Mutating a helical minibinder against a bacterial aldolase

A protein surface made largely of alanine and glycine offers few large side chains to grip, and any backbone or charged group that a binder covers must give up its water. That was the problem posed by this site on 2-dehydro-3-deoxy-6-phosphogalactonate aldolase from Pseudomonadota, where alanine-rich helices meet loops carrying glycine, aspartate and arginine.

The target sequence: MSRPLIAILRGLTPPEAPAIAQALIDAGITRIEVPLNSPDPLDSIALLARDFGDRATIGAGTVLTPDQVQSVAAAGGRMVLSPNCDAAVIQATRAAGMDSFPGIMTPSEAFVALNAGASGLKLFPGELIGPKGLRAMRAILPANTAMWAVGGVSAENMGEWRQAGAAGFGIGSSLYKPGDDAATVTAKARAMVAAWDGVAA

The starting 72-residue minibinder: SEEEEENRERLRRLMERIIRLYRIIINLMERLREGSKDPKELRRMLRYAIENFISAIKKLIELIEKIEKEEQ

Structure prediction before any mutation:
């Protein structure tokens, strides 16, 4: 069973991608997102999908247009994350056979996303919304709505988010910053996995 | 066995990935045939999709052979 932890590798370059992905997978994180505002992001996505796609879900973040959705699909991506809630992007993602995780901050955005076919909701920015905001949002959404907390999630605060009902997490700088080597990412990933395993029980 | 069940699940996921890649390849070829405004980018994406498809097919053949040996 794959852990509901998405590694957000903003700034990843194609030469770095294989070693960083291997470190994440070895540590138990098998959902990997390359933000499209990274260097040559479709090259990184294509490389990772080719070499790791049978062991990991490779996807893109900062996906803002349907054309970008098509490029991600062609590169072999299987999920699309966005900072915003755009019904056309959600619909294009689902039509291409990929999972869609649009960013939402309000109930109106949440229902727009669900009506457009979103696979789960990215609660973003998590630092501003907080676990209390997540709990309040869940009270008015369908019971089986998957809410993913993104922004400011750490090993230290994951338990509070989980108790508030977060289904999963998108994790950026706590896992990867540009220039981190594989050993650094391994250490960070193991800490995050240990935190998840401690609160998932 | 746990390994056999893992291999069967891996087989199912690999087949689903291949089917999605096939659909992507067809879509890209249709768009190129219709005359795209950016044919260079579409050709690049088609090459990626084809490379991914070929890699997945090779892995599928290997996995099928592994499963068949284990079931003997």
């Amino acid at each position: 069973m794959s852990r509901p932890l998405i590694a957000i590798l903003r700034g990843l370059t194609p030469p770095e991608a294989p070693a960083i992905a291997q470190a994440l997978i070895d540590a138990g994180i098998t959902r990997i997102e390359v933000p499209l505002n990274s260097p040559d992001p479709l090259d990184s996505i294509a490389l990772l999908a080719r070499d790791f796609g049978d062991r990991a879900t490779i996807g893109a973040g900062t996906v803002l247009t349907p054309d970008q959705v098509q490029s991600v699909a062609a590169a072999g991506g299987r999920m699309v994350l966005s900072p915003n809630c755009d019904a056309a992007v959600i619909q294009a993602t689902r039509a291409a056979g990929m999972d869609s995780f649009p960013g939402i901050m309000t109930p109106s955005e949440a229902f727009v996303a669900l009506n457009a076919g979103a696979s789960g909701l990215k609660l973003f920015p998590g630092e501003l919304i907080g676990p209390k905001g997540l709990r309040a949002m869940r009270a008015i959404l369908p019971a089986n709505t998957a809410m993913w907390a993104v922004g400011g999630v750490s090993a230290e605060n994951m338990g509070e988010w989980r108790q508030a009902g977060a289904a999963g997490f998108g994790i950026g700088s706590s896992l990867y910053k540009p220039g981190d080597d594989a050993a650094t990412v391994t250490a960070k990933a193991r800490a995050m996995v240990a935190a998840w395993d401690g609160v998932a029980a | 066995s746990e390994e056999e069940e893992e291999n069967r699940e891996r087989l199912r996921r690999l087949m689903e990935r291949i089917i999605r890649l096939y659909r992507i390849i067809i879509n890209l070829m249709e768009r190129l045939r219709e005359g795209s405004k950016d044919p260079k980018e579409l050709r690049r994406m088609l090459r990626y999709a084809i490379e991914n498809f070929i890699s997945a097919i090779k892995k599928l053949i290997e996995l099928i052979e592994k499963i068949e040996k284990e079931e003997q």

All structures and all effects of mutations were inferred by computation, not measured. Each trial was made on the best design so far, called the template, and compared with it.

Trial 1, Y48→T in the binder's second helix, lowered predicted affinity. Neither design could be placed reliably on the target, so no contact explained the drop.

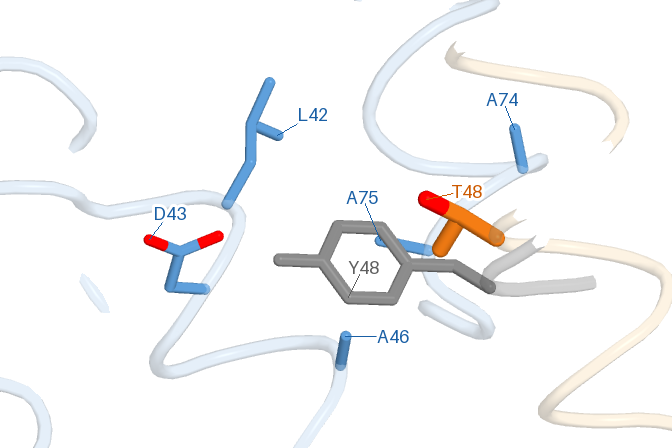
Y48→T near target L42, D43, A46, A74 and A75, with the old side chain gray, the new one orange and target residues blue. These views use one predicted model apiece and draw its polar contacts as dashes; some don't hold up in repeat predictions, and the text doesn't count them.

In trial 2, K59→S on the same helix left predicted affinity about level. The binding geometry stayed uncertain, and the starting design remained the template.

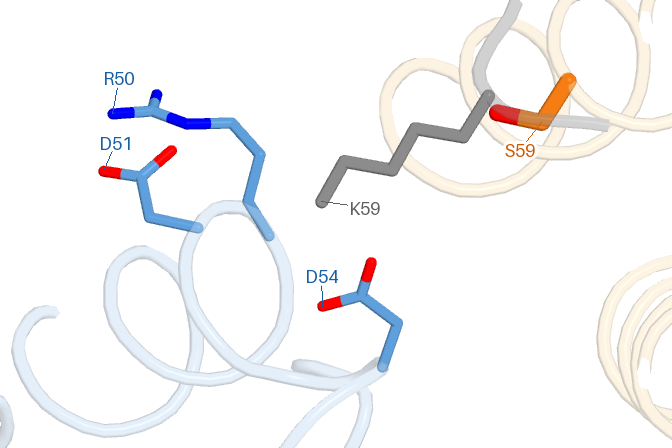
K59→S with target R50, D51 and D54.

Trial 3, I24→V in the first helix, made no appreciable difference to the prediction. Trimming one carbon did not settle where the binder sat, and isoleucine was retained.

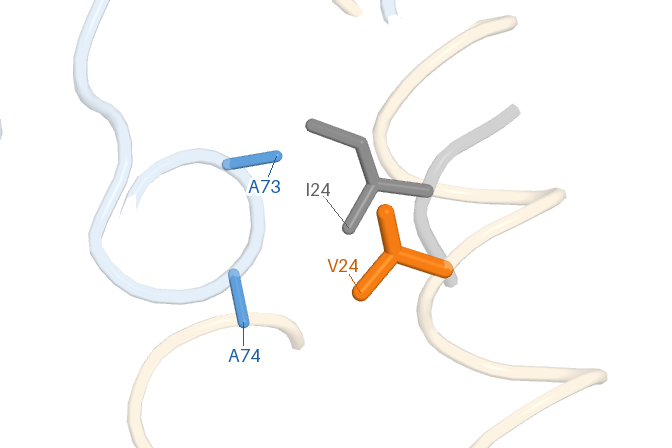
I24→V with target A73 and A74.

With L21→Q in the first helix, trial 4 raised predicted affinity sharply and became the template. The binder now had a defined position, with Q21 grazing target A73, A74 and G76. An amide can hydrogen-bond to exposed backbone where leucine cannot, which may suit this patch, although such light contacts did not fully explain so large a gain.

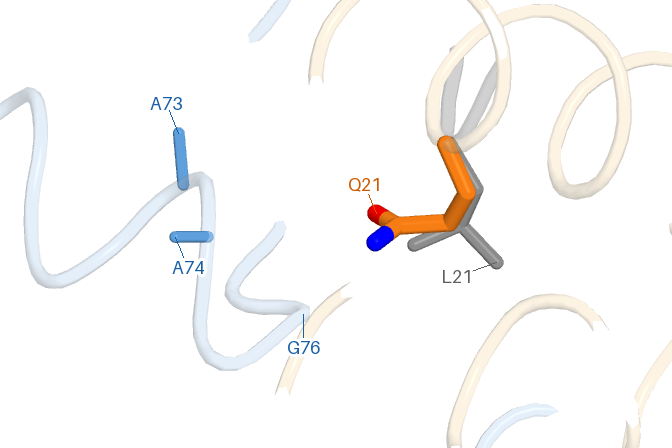
L21→Q with target A73, A74 and G76.

Trial 5, E51→Y in the second helix, was predicted to destabilize the complex. Both side chains only brushed target R50, but the mutation removed a negative charge near that arginine, a plausible cost. New hydrogen bonds from binder N52 to the backbone of target R50 and A75 did not compensate.

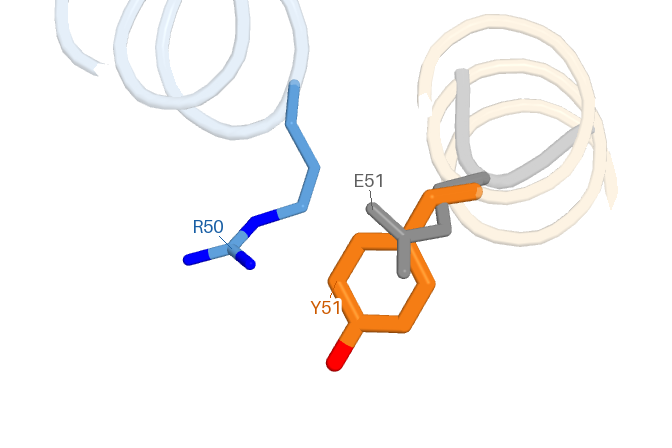
E51→Y with target R50.

Trial 6 combined L14→N in the first helix with E41→F in the second, and predicted affinity rose. Where L14 had scarcely reached target D54, asparagine hydrogen-bonded to it. Where E41 had skimmed target L42 and S71, phenylalanine rested against L42. Binder R17 also came to lie against target G53, while losing a hydrogen bond to the backbone of target R50. Each new side chain matched its neighbour chemically, but neither could be credited alone. Both were carried forward.

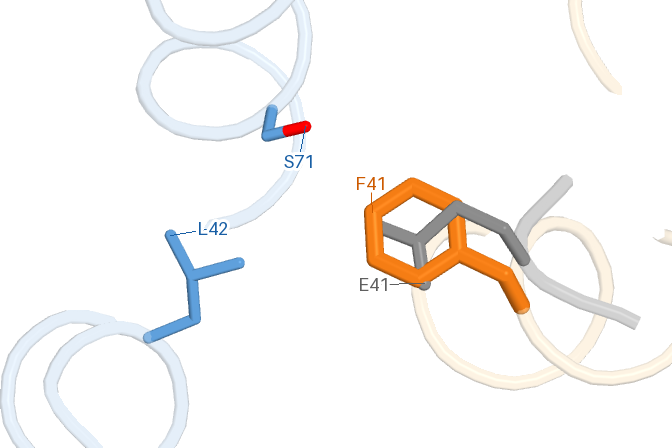
E41→F with target L42 and S71.

In trial 7, M45→L in the second helix was predicted to stabilize the complex and joined the template. Methionine had lain against target L42 and A74, whereas leucine sat against S71 and A74. A branched, less flexible side chain may fit these small residues with less loss of freedom.

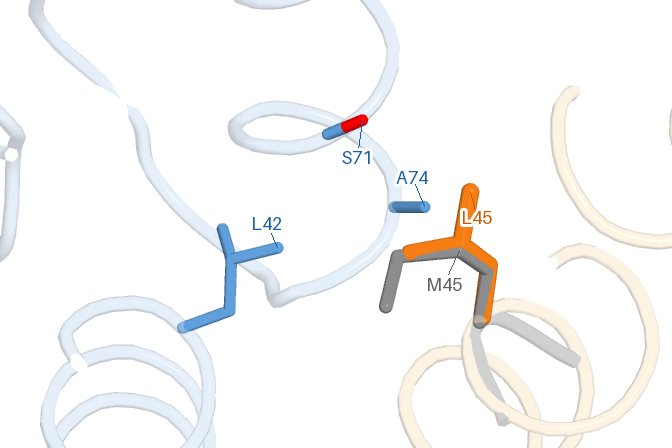
M45→L with target L42, S71 and A74.

Trial 8 introduced R31→Q in the first helix, and predicted affinity fell. The arginine had no persistent partner, and glutamine made only glancing contact with target Q70. Elsewhere, binder K59 gained a salt bridge to target D54, while binder R13 lost its hold on D54 and moved away from target R78. The cost may therefore have been indirect.

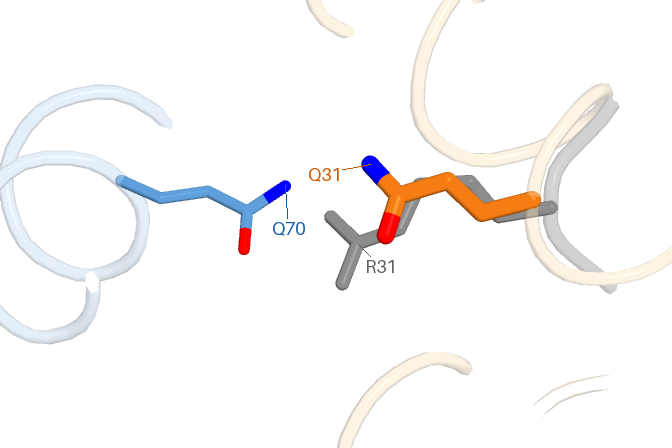
R31→Q with target Q70.

Y48→L, in trial 9, cut predicted affinity steeply. The tyrosine had spread across target L42, D43, A46 and A75 and hydrogen-bonded to D43, whereas leucine reached only A74 and A75. Binder L45 and A49 gained some packing, but binder F41 came away from target L42, and binder K59 from target D54. Since threonine had also fared poorly, this position appeared to need the reach of the ring, its hydroxyl, or both.

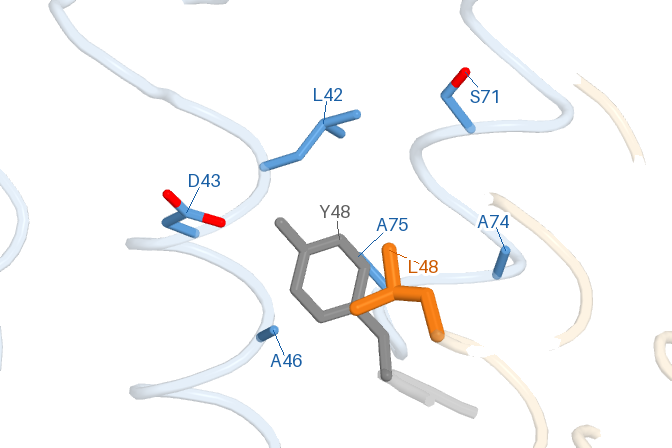
Y48→L with target L42, D43, A46, S71, A74 and A75.

Trial 10 paired R20→Q with the reversion Q21→L and was predicted to destabilize the complex greatly. In the template, R20 donated hydrogen bonds to the backbone of target A96 and G97, and Q21 now bonded to the backbone of target A74. Afterwards, Q20 merely rested on G97, L21 grazed target A73, and binder R10 and R13 lost interactions with target D54. Losing the Q21 amide probably contributed, given trial 4, but the share due to R20→Q was unresolved.

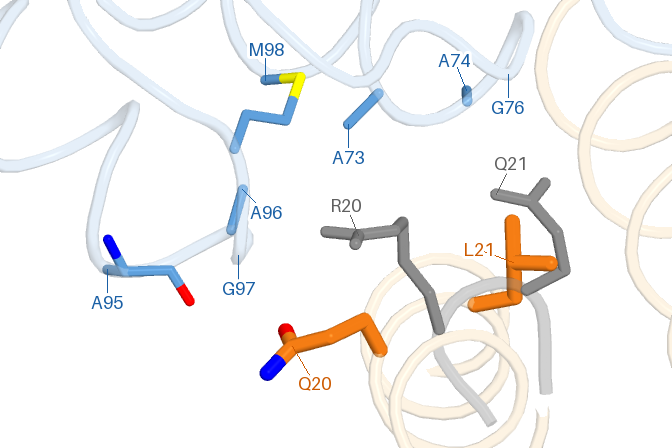
R20→Q and Q21→L with target A73, A74, G76, A96 and G97.

In trial 11, E16→Q and L28→Y, both in the first helix, brought a large fall in predicted affinity. Glutamine gave up the salt bridge from E16 to target R78. Tyrosine replaced a faint contact with target A74 by a hydrogen bond to the backbone of target Q70. Meanwhile, binder R20, I24 and F41 lost contacts with target A96, A74 and L42, respectively. The lost charge, the added bulk, or both could have been responsible.

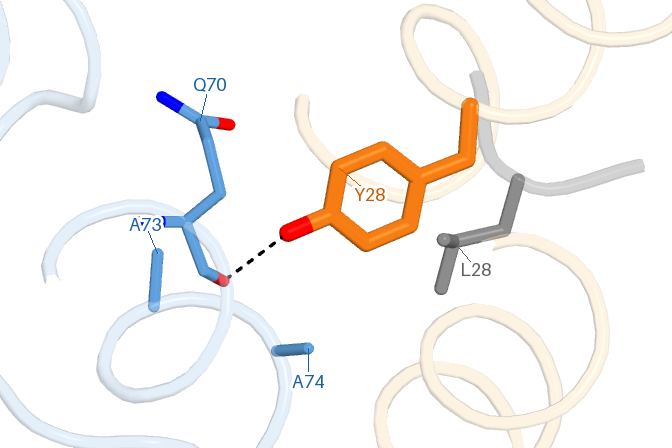
L28→Y with target Q70, A73 and A74.

Trial 12 repeated K59→S on the current template, and predicted affinity dropped sharply. Lysine had lain along target D54, which serine hardly reached. Binder R13 also lost its contacts with D54, and binder E16 its salt bridge to target R78. A long, positive side chain may help seat this end of the interface. The same mutation had been neutral in trial 2, presumably because there was then no settled interface to disturb.

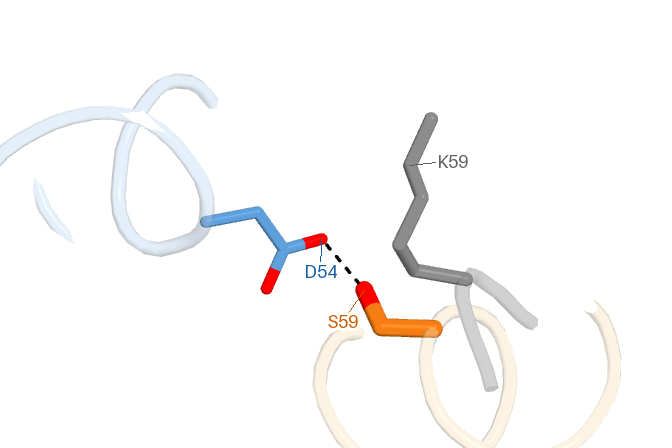
K59→S with target D54.

Trial 13, R13→E in the first helix, was predicted to destabilize the complex severely. Although close to the like charge of target R78, arginine had leaned on target D54 and hydrogen-bonded to its backbone. Glutamate kept no lasting contact, and the binder shifted. The salt bridges from binder R10 and E16 broke, as did the bond from binder R17 to the backbone of target A49, and new contacts from binder R20 and N52 did not make up for them. Repulsion between E13 and D54 was a likely cause.

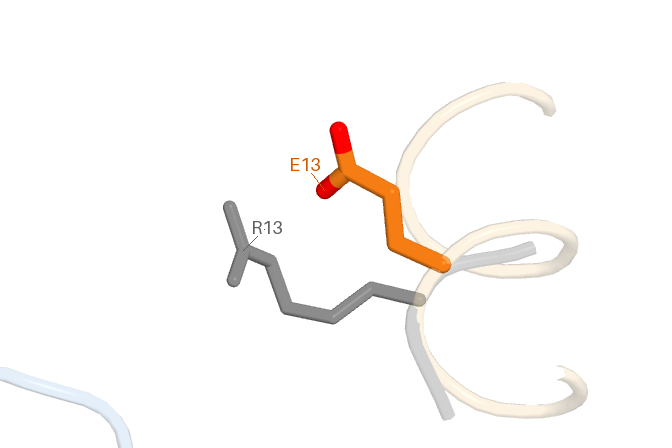
R13→E, with the old binder superimposed on the new pose and no target residue near enough to draw.

In trial 14, E9→R near the start of the first helix left predicted affinity essentially unchanged and was not kept. Neither side chain engaged the target consistently, which probably explained why this charge reversal was tolerated.

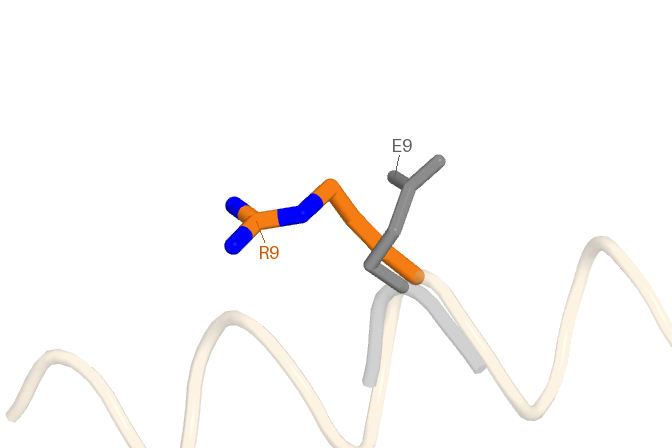
E9→R, with no target residue near enough to draw.

With R13→V in trial 15, predicted affinity held about steady, and the template kept its arginine. Valine lost the backbone hydrogen bond but still sat against target D54, as binder N14 now did too. Read alongside R13→E, this suggested that position 13 needed to cover D54 without bringing a negative charge. The salt bridge from binder E16 and the backbone bonds from binder R20 also disappeared, so their loss alone need not explain the earlier declines.

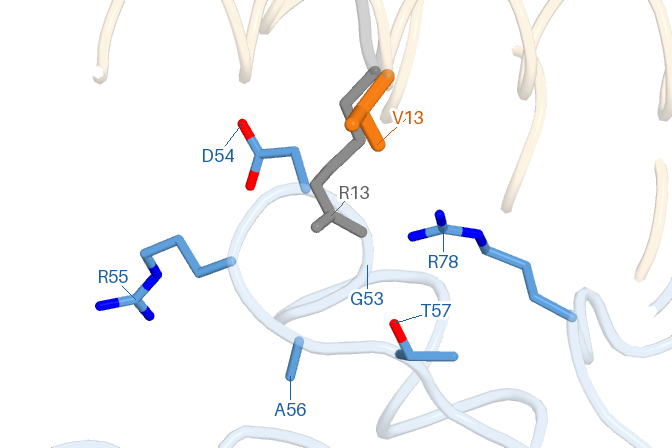
R13→V with target G53, D54, R55, A56, T57 and R78.

Trial 16 made L45→F and A49→S together in the second helix, and predicted affinity fell a long way. L45 had fitted against target S71 and A74, while binder A49 lay close enough for a hydrogen bond between its backbone and that of A74. The mutant could no longer be positioned with confidence. Larger side chains may have crowded this close approach, but neither mutation was tested alone.

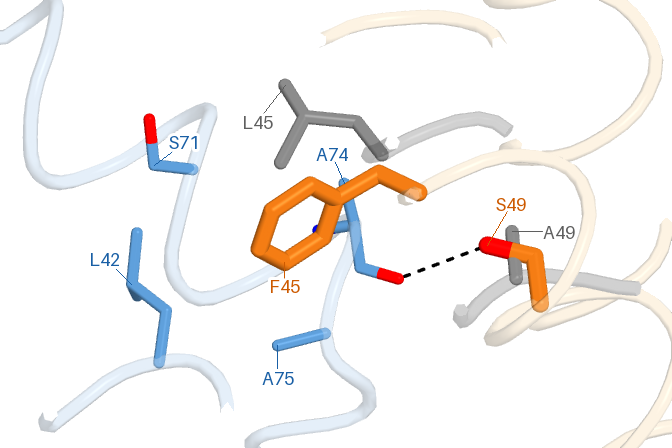
L45→F and A49→S with target L42, S71, A74 and A75.

The best design overall was the template from trial 7, carrying L14→N, L21→Q, E41→F and M45→L. It had a confidently modelled interface and far higher predicted affinity than the start.

Its sequence: SEEEEENRERLRRNMERIIRQYRIIINLMERLREGSKDPKFLRRLLRYAIENFISAIKKLIELIEKIEKEEQ

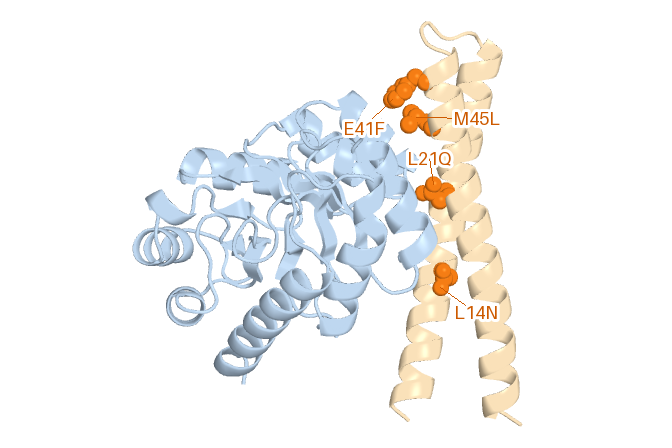
The whole final complex, with the target pale blue, the binder pale orange and the side chains that differ from the start as orange spheres.

For this target, the predictions favored a closely fitted nonpolar patch combined with polar groups that meet exposed backbone. Around target A73 and A74, that meant glutamine at binder position 21 to bond to the backbone, with I24, L45 and A49 fitting closely nearby. Toward target L42 and D43, it meant tyrosine at binder position 48 for both packing and hydrogen bonding, accompanied by F41, whose benefit was seen only together with N14.

Around target D54, the predictions favored positive or neutral partners: binder R10 in a salt bridge, N14 in a hydrogen bond, the long K59, and either arginine or valine at position 13. Binder E16 and E51 paired with target R78 and R50, and binder R17, R20 and S55 bonded to target backbone, although the E16 and R20 interactions could be lost without a net penalty in one variant. The changes to avoid were an acid at binder position 13, leucine at 21, smaller side chains at 48 or 59, glutamine at 31, tyrosine at 51, and enlarging 45 and 49 together.